Biochemist: The target is a GNAT family acetyltransferase from Pseudomonadota.

Target sequence: MKITFVHLTESHFSLLLKWLEEKHVKTWWDPDVHWTDELIFKKYADYVKGYKLAHGTPKPIYPYIICVDEKPIGYIQLYNAHDFLRSKSLQGLPQCLAAFDVLIGEPDFLKRGIGTSAITIFLNQYATSYTHIFVDPESSNVAAIRAYEKAGFQKLGLQPDTNELWMIKQTHT

Starting binder: MITLAEFIEELKRANSRRWRKLVKKLKERFPGVRLVHEWDDEDSRFVHYVKDGFGNLYLVRLNR

Computed backbone of the complex, before any changes:
């Protein structure tokens, strides 16, 4: 089994639409949006160009399709954690900090350790310029938390008045 | 006997699963009130509001 990554292109938008409407994805990824080809383009076309707007300013985002034996099965995006809005300030966290978001879209590829493997390989390949990597899954998303722990992330704790569990990993030791 | 304002505060604090349950109940509990979403060009994200029967919008969720 070989895990590889391909930069997002417009030709992948129909796959993104399919995956974002899967129940196991939609629970966590833009719930209550009813995706159409037009809405996928609206959100992800700029990602193909390498950016997402934050306060009207383009900031880099690095979107990839996860492939297993050349089959597209999921999506992962990497960015500077400090570039985009969050419900809680990241004050006190390292300055050179990446964040990422990941989904396994194809149901047949769930619960096979593929998520943990994809995260590990991806971060070793693409996050080498950062000292630390940050994720903030909902505390109820036990599957994601387990996958992140297996990928070497450590819990920092629940944030006050939020549903988020902060987790961090050092990129270089 | 929960007011619309109290319901909106529950929506704002809800995790994803509680959110879905509350959204299903919104129309049943408050006729003429609904959840709407808009695209925010400045932050490239969907933004969700409760719209009351007078057309007032109350921000309840910012997607990533």

Structural biologist: All structures and outcomes here come from computation, not experiment.

Biochemist: What do S16Y, F46L and L62Y do together?

Structural biologist: The mutant comes out behind the start in the prediction. Y16 touches target T27 and P31 but loses serine's hydrogen bonds to T27 and E138. L46 reaches only target V33, where phenylalanine also covers W35 and L39. Y62 gains hydrogen bonds to the target backbone at R86 and S87, apparently too little compensation.

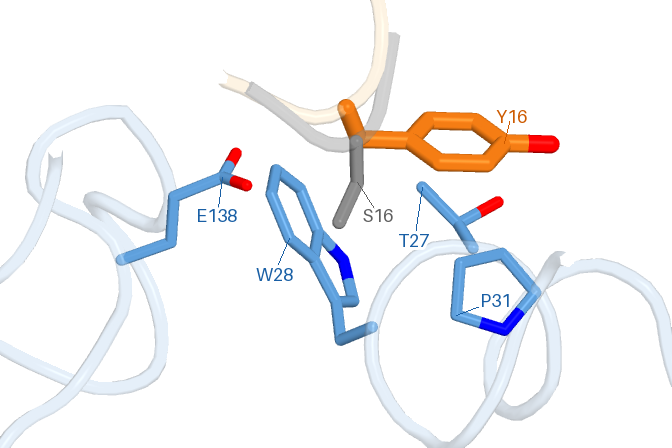
S16Y near target T27, W28, P31 and E138, with the old side chain gray, the new one orange and target residues blue. Here and below, any dashes link polar atoms that lie close in one sampled model; the text counts only contacts that most of the models share.

Biochemist: And W19R, in the second helix?

Structural biologist: Predicted affinity decreases. Tryptophan lies against target D32 and hydrogen-bonds to it, whereas arginine finds no lasting partner.

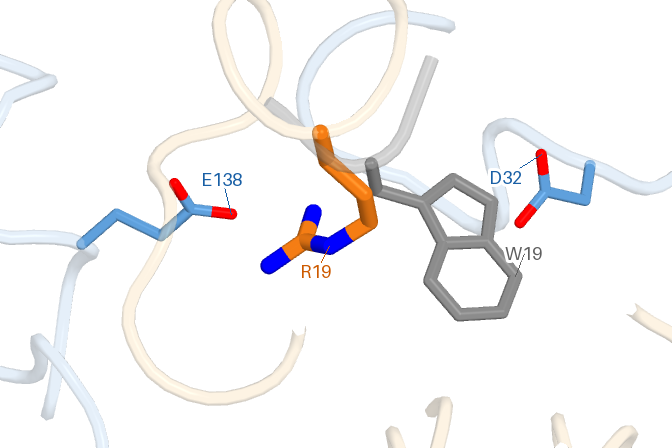
W19R beside target D32 and E138.

Biochemist: What about E9K, in the first helix?

Structural biologist: It is inferior by the score. Neither residue holds a contact with the target. A backbone hydrogen bond to target N163 shifts from binder R13 to A14, and binder D43 leaves target L85, but the contacts offer no clear explanation.

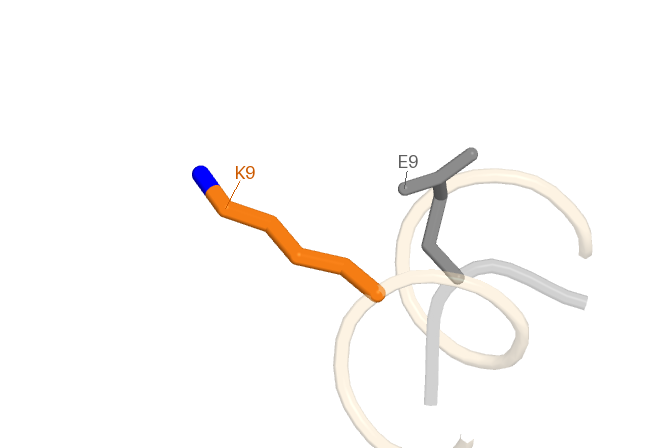
E9K, with no target residue close enough to draw.

Biochemist: How do R13K, H48L and L62Y fare?

Structural biologist: They are predicted to stabilize the complex, and this mutant becomes the running best. K13 keeps the backbone hydrogen bond to target N163, L48 on the second strand meets target D32 as histidine does, and Y62 has no persistent contact. Binder H37 newly engages target D32 and V33, while binder W19 loses its hydrogen bond. The leucine may make room for H37, but no substitution can be credited alone.

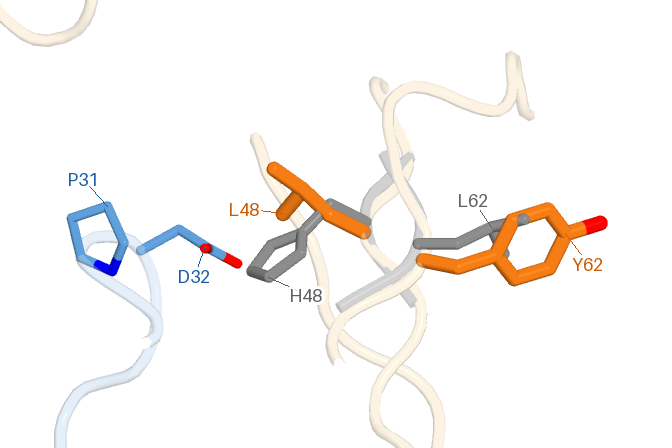
H48L and L62Y, with target P31 and D32.

Biochemist: What does W19R do on this background?

Structural biologist: The prediction is essentially unchanged, so W19 stays. Arginine now forms a salt bridge with target D32, but binder S16, H37 and N63 lose hydrogen bonds, perhaps cancelling the gain.

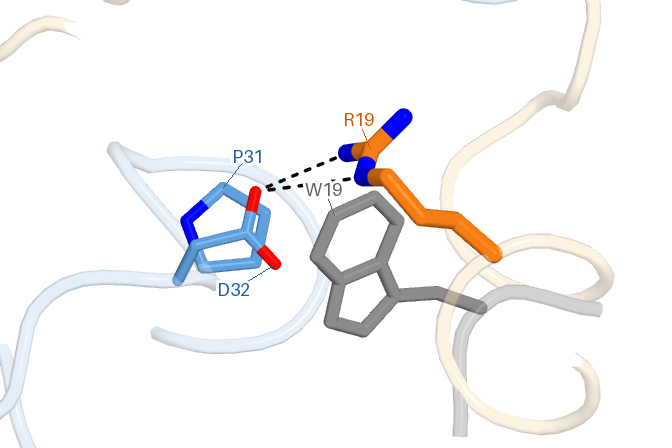
W19R near target P31 and D32.

Biochemist: And R17E, W39F and S44K?

Structural biologist: The calculation disfavors them. E17 loses a glancing contact with target S140, while F39 on the first strand still rests against target K42 and K43. K44 lies along target K52 and L53, but the backbone hydrogen bonds from binder positions 43 and 44 to K52 disappear. Lysine beside lysine may be unfavorable, though that substitution is not isolated.

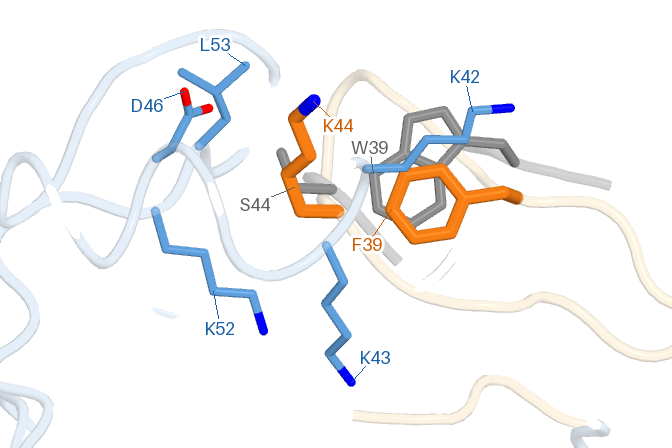
S44K and W39F among target K42, K43, K52 and L53.

Biochemist: What happens with K12E, H37R and R61H?

Structural biologist: The mutant is about level by the score and is not kept. Position 12 stays out of contact. R37 still touches target V33 and hydrogen-bonds to the D32 backbone, while H61 replaces a salt bridge to target D32 with a hydrogen bond. Much the same patch remains engaged.

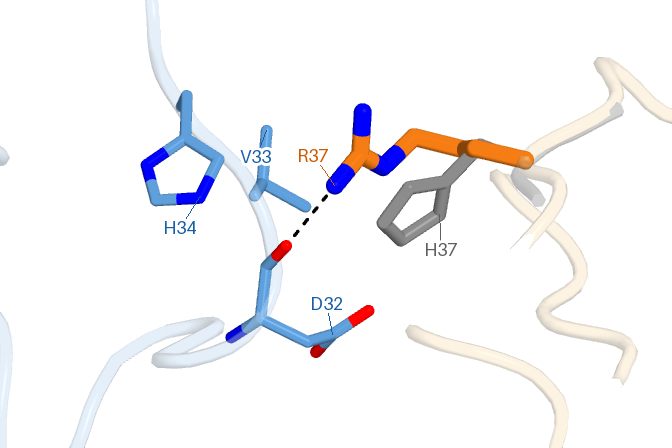
H37R beside target D32, V33 and H34.

Biochemist: What about the loop substitution D43N?

Structural biologist: Predicted affinity increases, making this the running best. Asparagine keeps the hydrogen bond to the target's H55 backbone and the contact with L85, though the backbone bond to target K52 is absent in this model. No new contact explains the gain; a neutral amide may be cheaper to shield from water than a carboxylate.

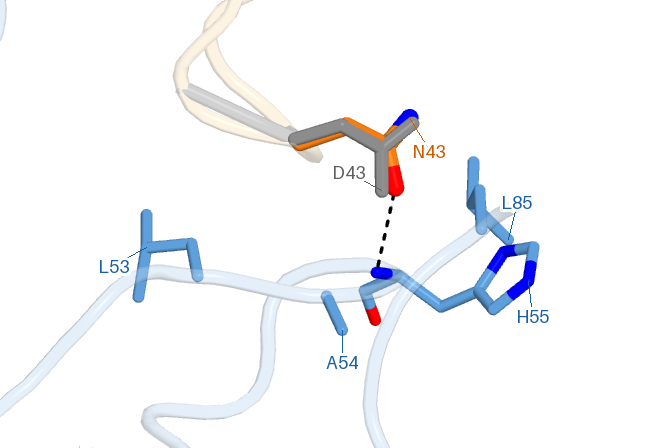
D43N with target L53, A54, H55 and L85.

Biochemist: And H37L, on the first strand?

Structural biologist: It comes out ahead in the prediction and is carried forward. Leucine gives up the hydrogen bond to target D32 but still sits against D32 and V33, and a nonpolar side chain plausibly suits that valine. Binder N63 and R64 also gain contacts around target D30.

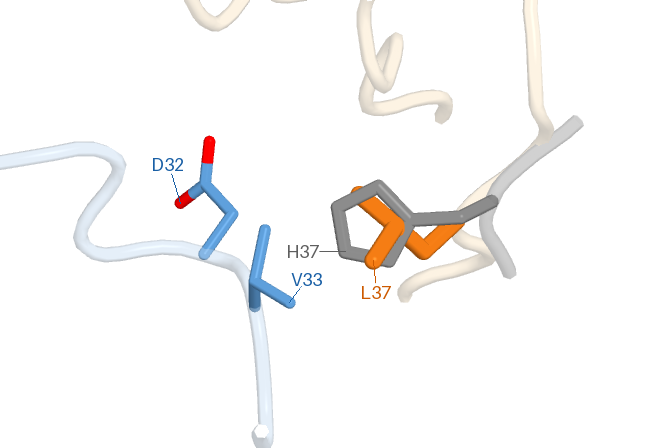
H37L against target D32 and V33.

Biochemist: What does L48F do?

Structural biologist: It is predicted to destabilize the complex greatly. Phenylalanine still touches target D32, but binder L37 loses its hold on target D32 and V33, and binder F46 loses target K42. The larger ring probably crowds its neighbors.

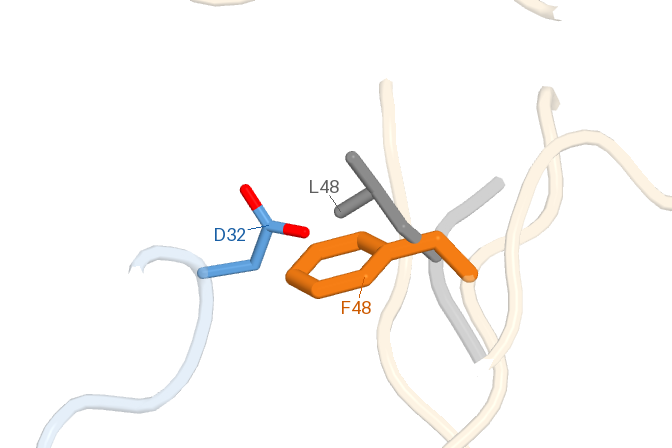
L48F beside target D32.

Biochemist: How about N43R, N63R and R64K?

Structural biologist: That mutant falls far behind in the prediction. In the running best, N43 bonds to target H55, N63 to target D32, and R64 forms salt bridges with target D101 and D136. The mutant cannot be placed reliably on the target, so its contacts and the substitution responsible are unknown.

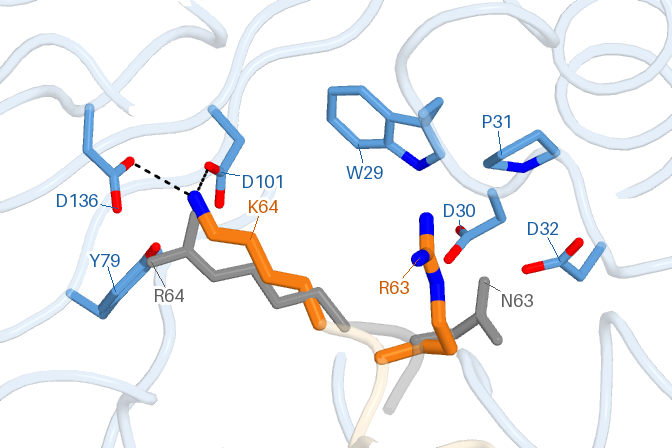
R64K and N63R, with target D30, D32, D101 and D136.

Biochemist: And R61N, on the third strand?

Structural biologist: Predicted affinity decreases sharply. Arginine's salt bridge with target D32 gives way to a marginal contact, and binder N63 loses D32 too. Since histidine hydrogen-bonds to D32 and is tolerated in the earlier combination, reaching that aspartate may matter more than charge itself.

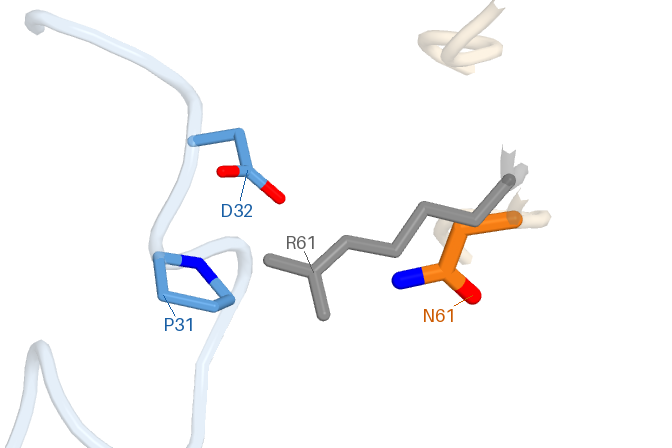
R61N near target P31 and D32.

Biochemist: What about R64W, at the C terminus?

Structural biologist: The calculation has no real preference, so R64 stays. Tryptophan gives up the salt bridges to target D101 and D136 but nestles against target K52, I61, Y79 and F84. It also removes a positive charge near target R86. These effects seem to balance.

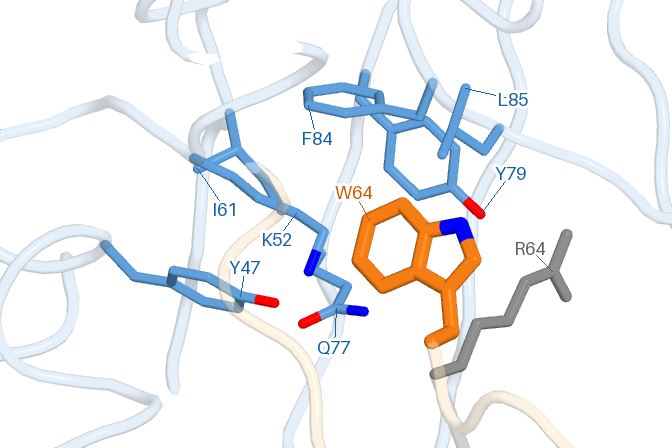
R64W among target K52, I61, Y79 and F84.

Biochemist: What comes of N15Q, F46W and L48K?

Structural biologist: They are strongly disfavored by the calculation. Q15 gains a hydrogen bond to the target's T162 backbone, and K48 a salt bridge with target D32. However, W46 loses target W35 and K42, and binder A14, S16 and S44 lose hydrogen bonds. The new polar contacts apparently cannot offset a poorer fit.

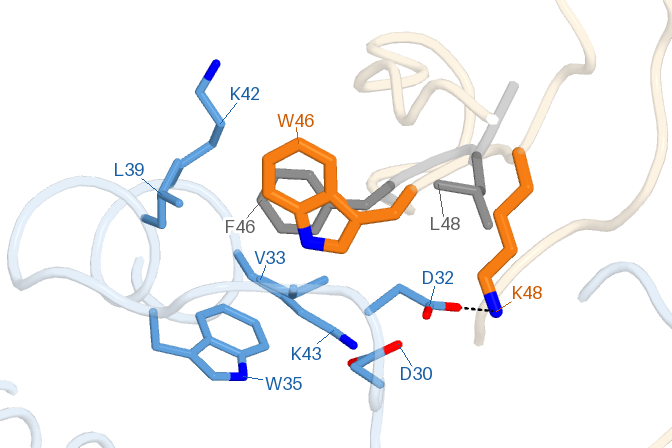
F46W and L48K, with target D32, V33, W35, L39 and K42.

Biochemist: And V23L, L48F and N63S?

Structural biologist: The mutant is far inferior by the score. L23 only grazes target D32, and the shorter S63 loses asparagine's hydrogen bond to it. F48 still meets D32, but binder L37 again comes away from the target. That echoes L48F alone, which could account for much of the loss.

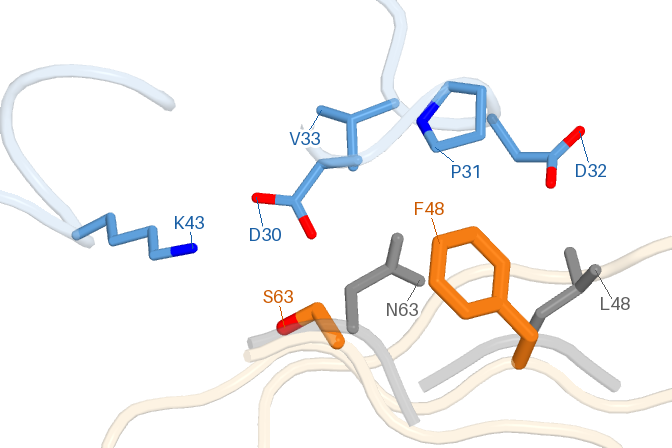
N63S and L48F near target D30, D32, V33 and K43.

Biochemist: What do S16Y, F46L and F54D give?

Structural biologist: A large decrease in predicted affinity. Y16 touches target T27 but loses the hydrogen bonds to T27 and E138, and L46 keeps target V33 and L39 while losing W35 and K42. Position 54 has no stable contact either way, although an effect on the binder's fold is possible.

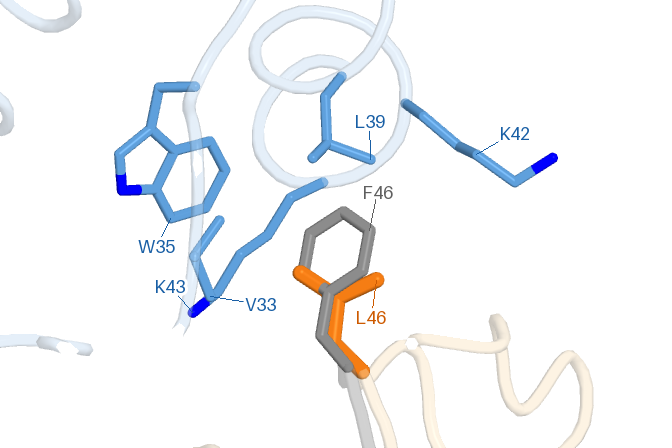
F46L among target V33, W35, L39 and K42.

Biochemist: Which design is best overall?

Structural biologist: The one carrying R13K, H37L, D43N, H48L and L62Y. It comes out far ahead of the start in the prediction, with a confidently modelled interface.

Final binder: MITLAEFIEELKKANSRRWRKLVKKLKERFPGVRLVLEWDDENSRFVLYVKDGFGNLYLVRYNR

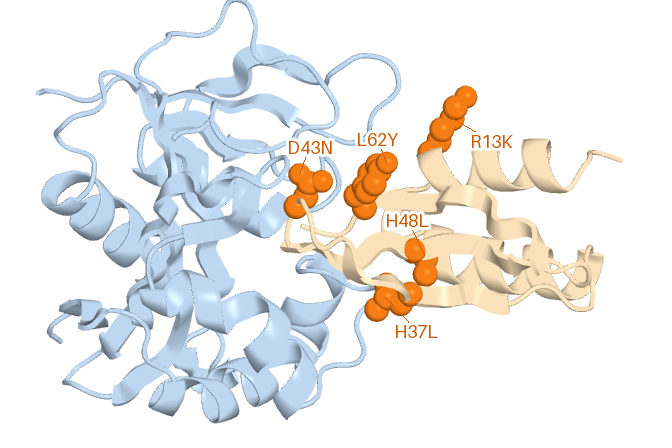
The final complex, with the target pale blue, the binder pale orange and side chains that differ from the start as orange spheres.

Biochemist: So what does this target want from a binder?

Structural biologist: The predictions favor nonpolar side chains of the right size around target D32 and V33, with leucine at binder positions 37 and 48. Nearby, binder F46 covers target V33, W35, L39 and K42, and binder W39 rests against target K42 and K43. They also favor polar partners that reach target D32, supplied by binder R61 and N63.

In the loops, they favor neutral asparagine over aspartate at binder position 43, beside the backbone pairing of binder E42 with target H55 and G56. A small hydrogen-bonding serine at position 16 appears to suit target T27 and E138. Position 64 accepts either arginine, for target D101 and D136, or tryptophan, for a largely nonpolar patch.

The clearest things to avoid are phenylalanine at 48 and asparagine at 61. Replacing binder S16 or F46 also looks risky, though that evidence comes only from combined substitutions.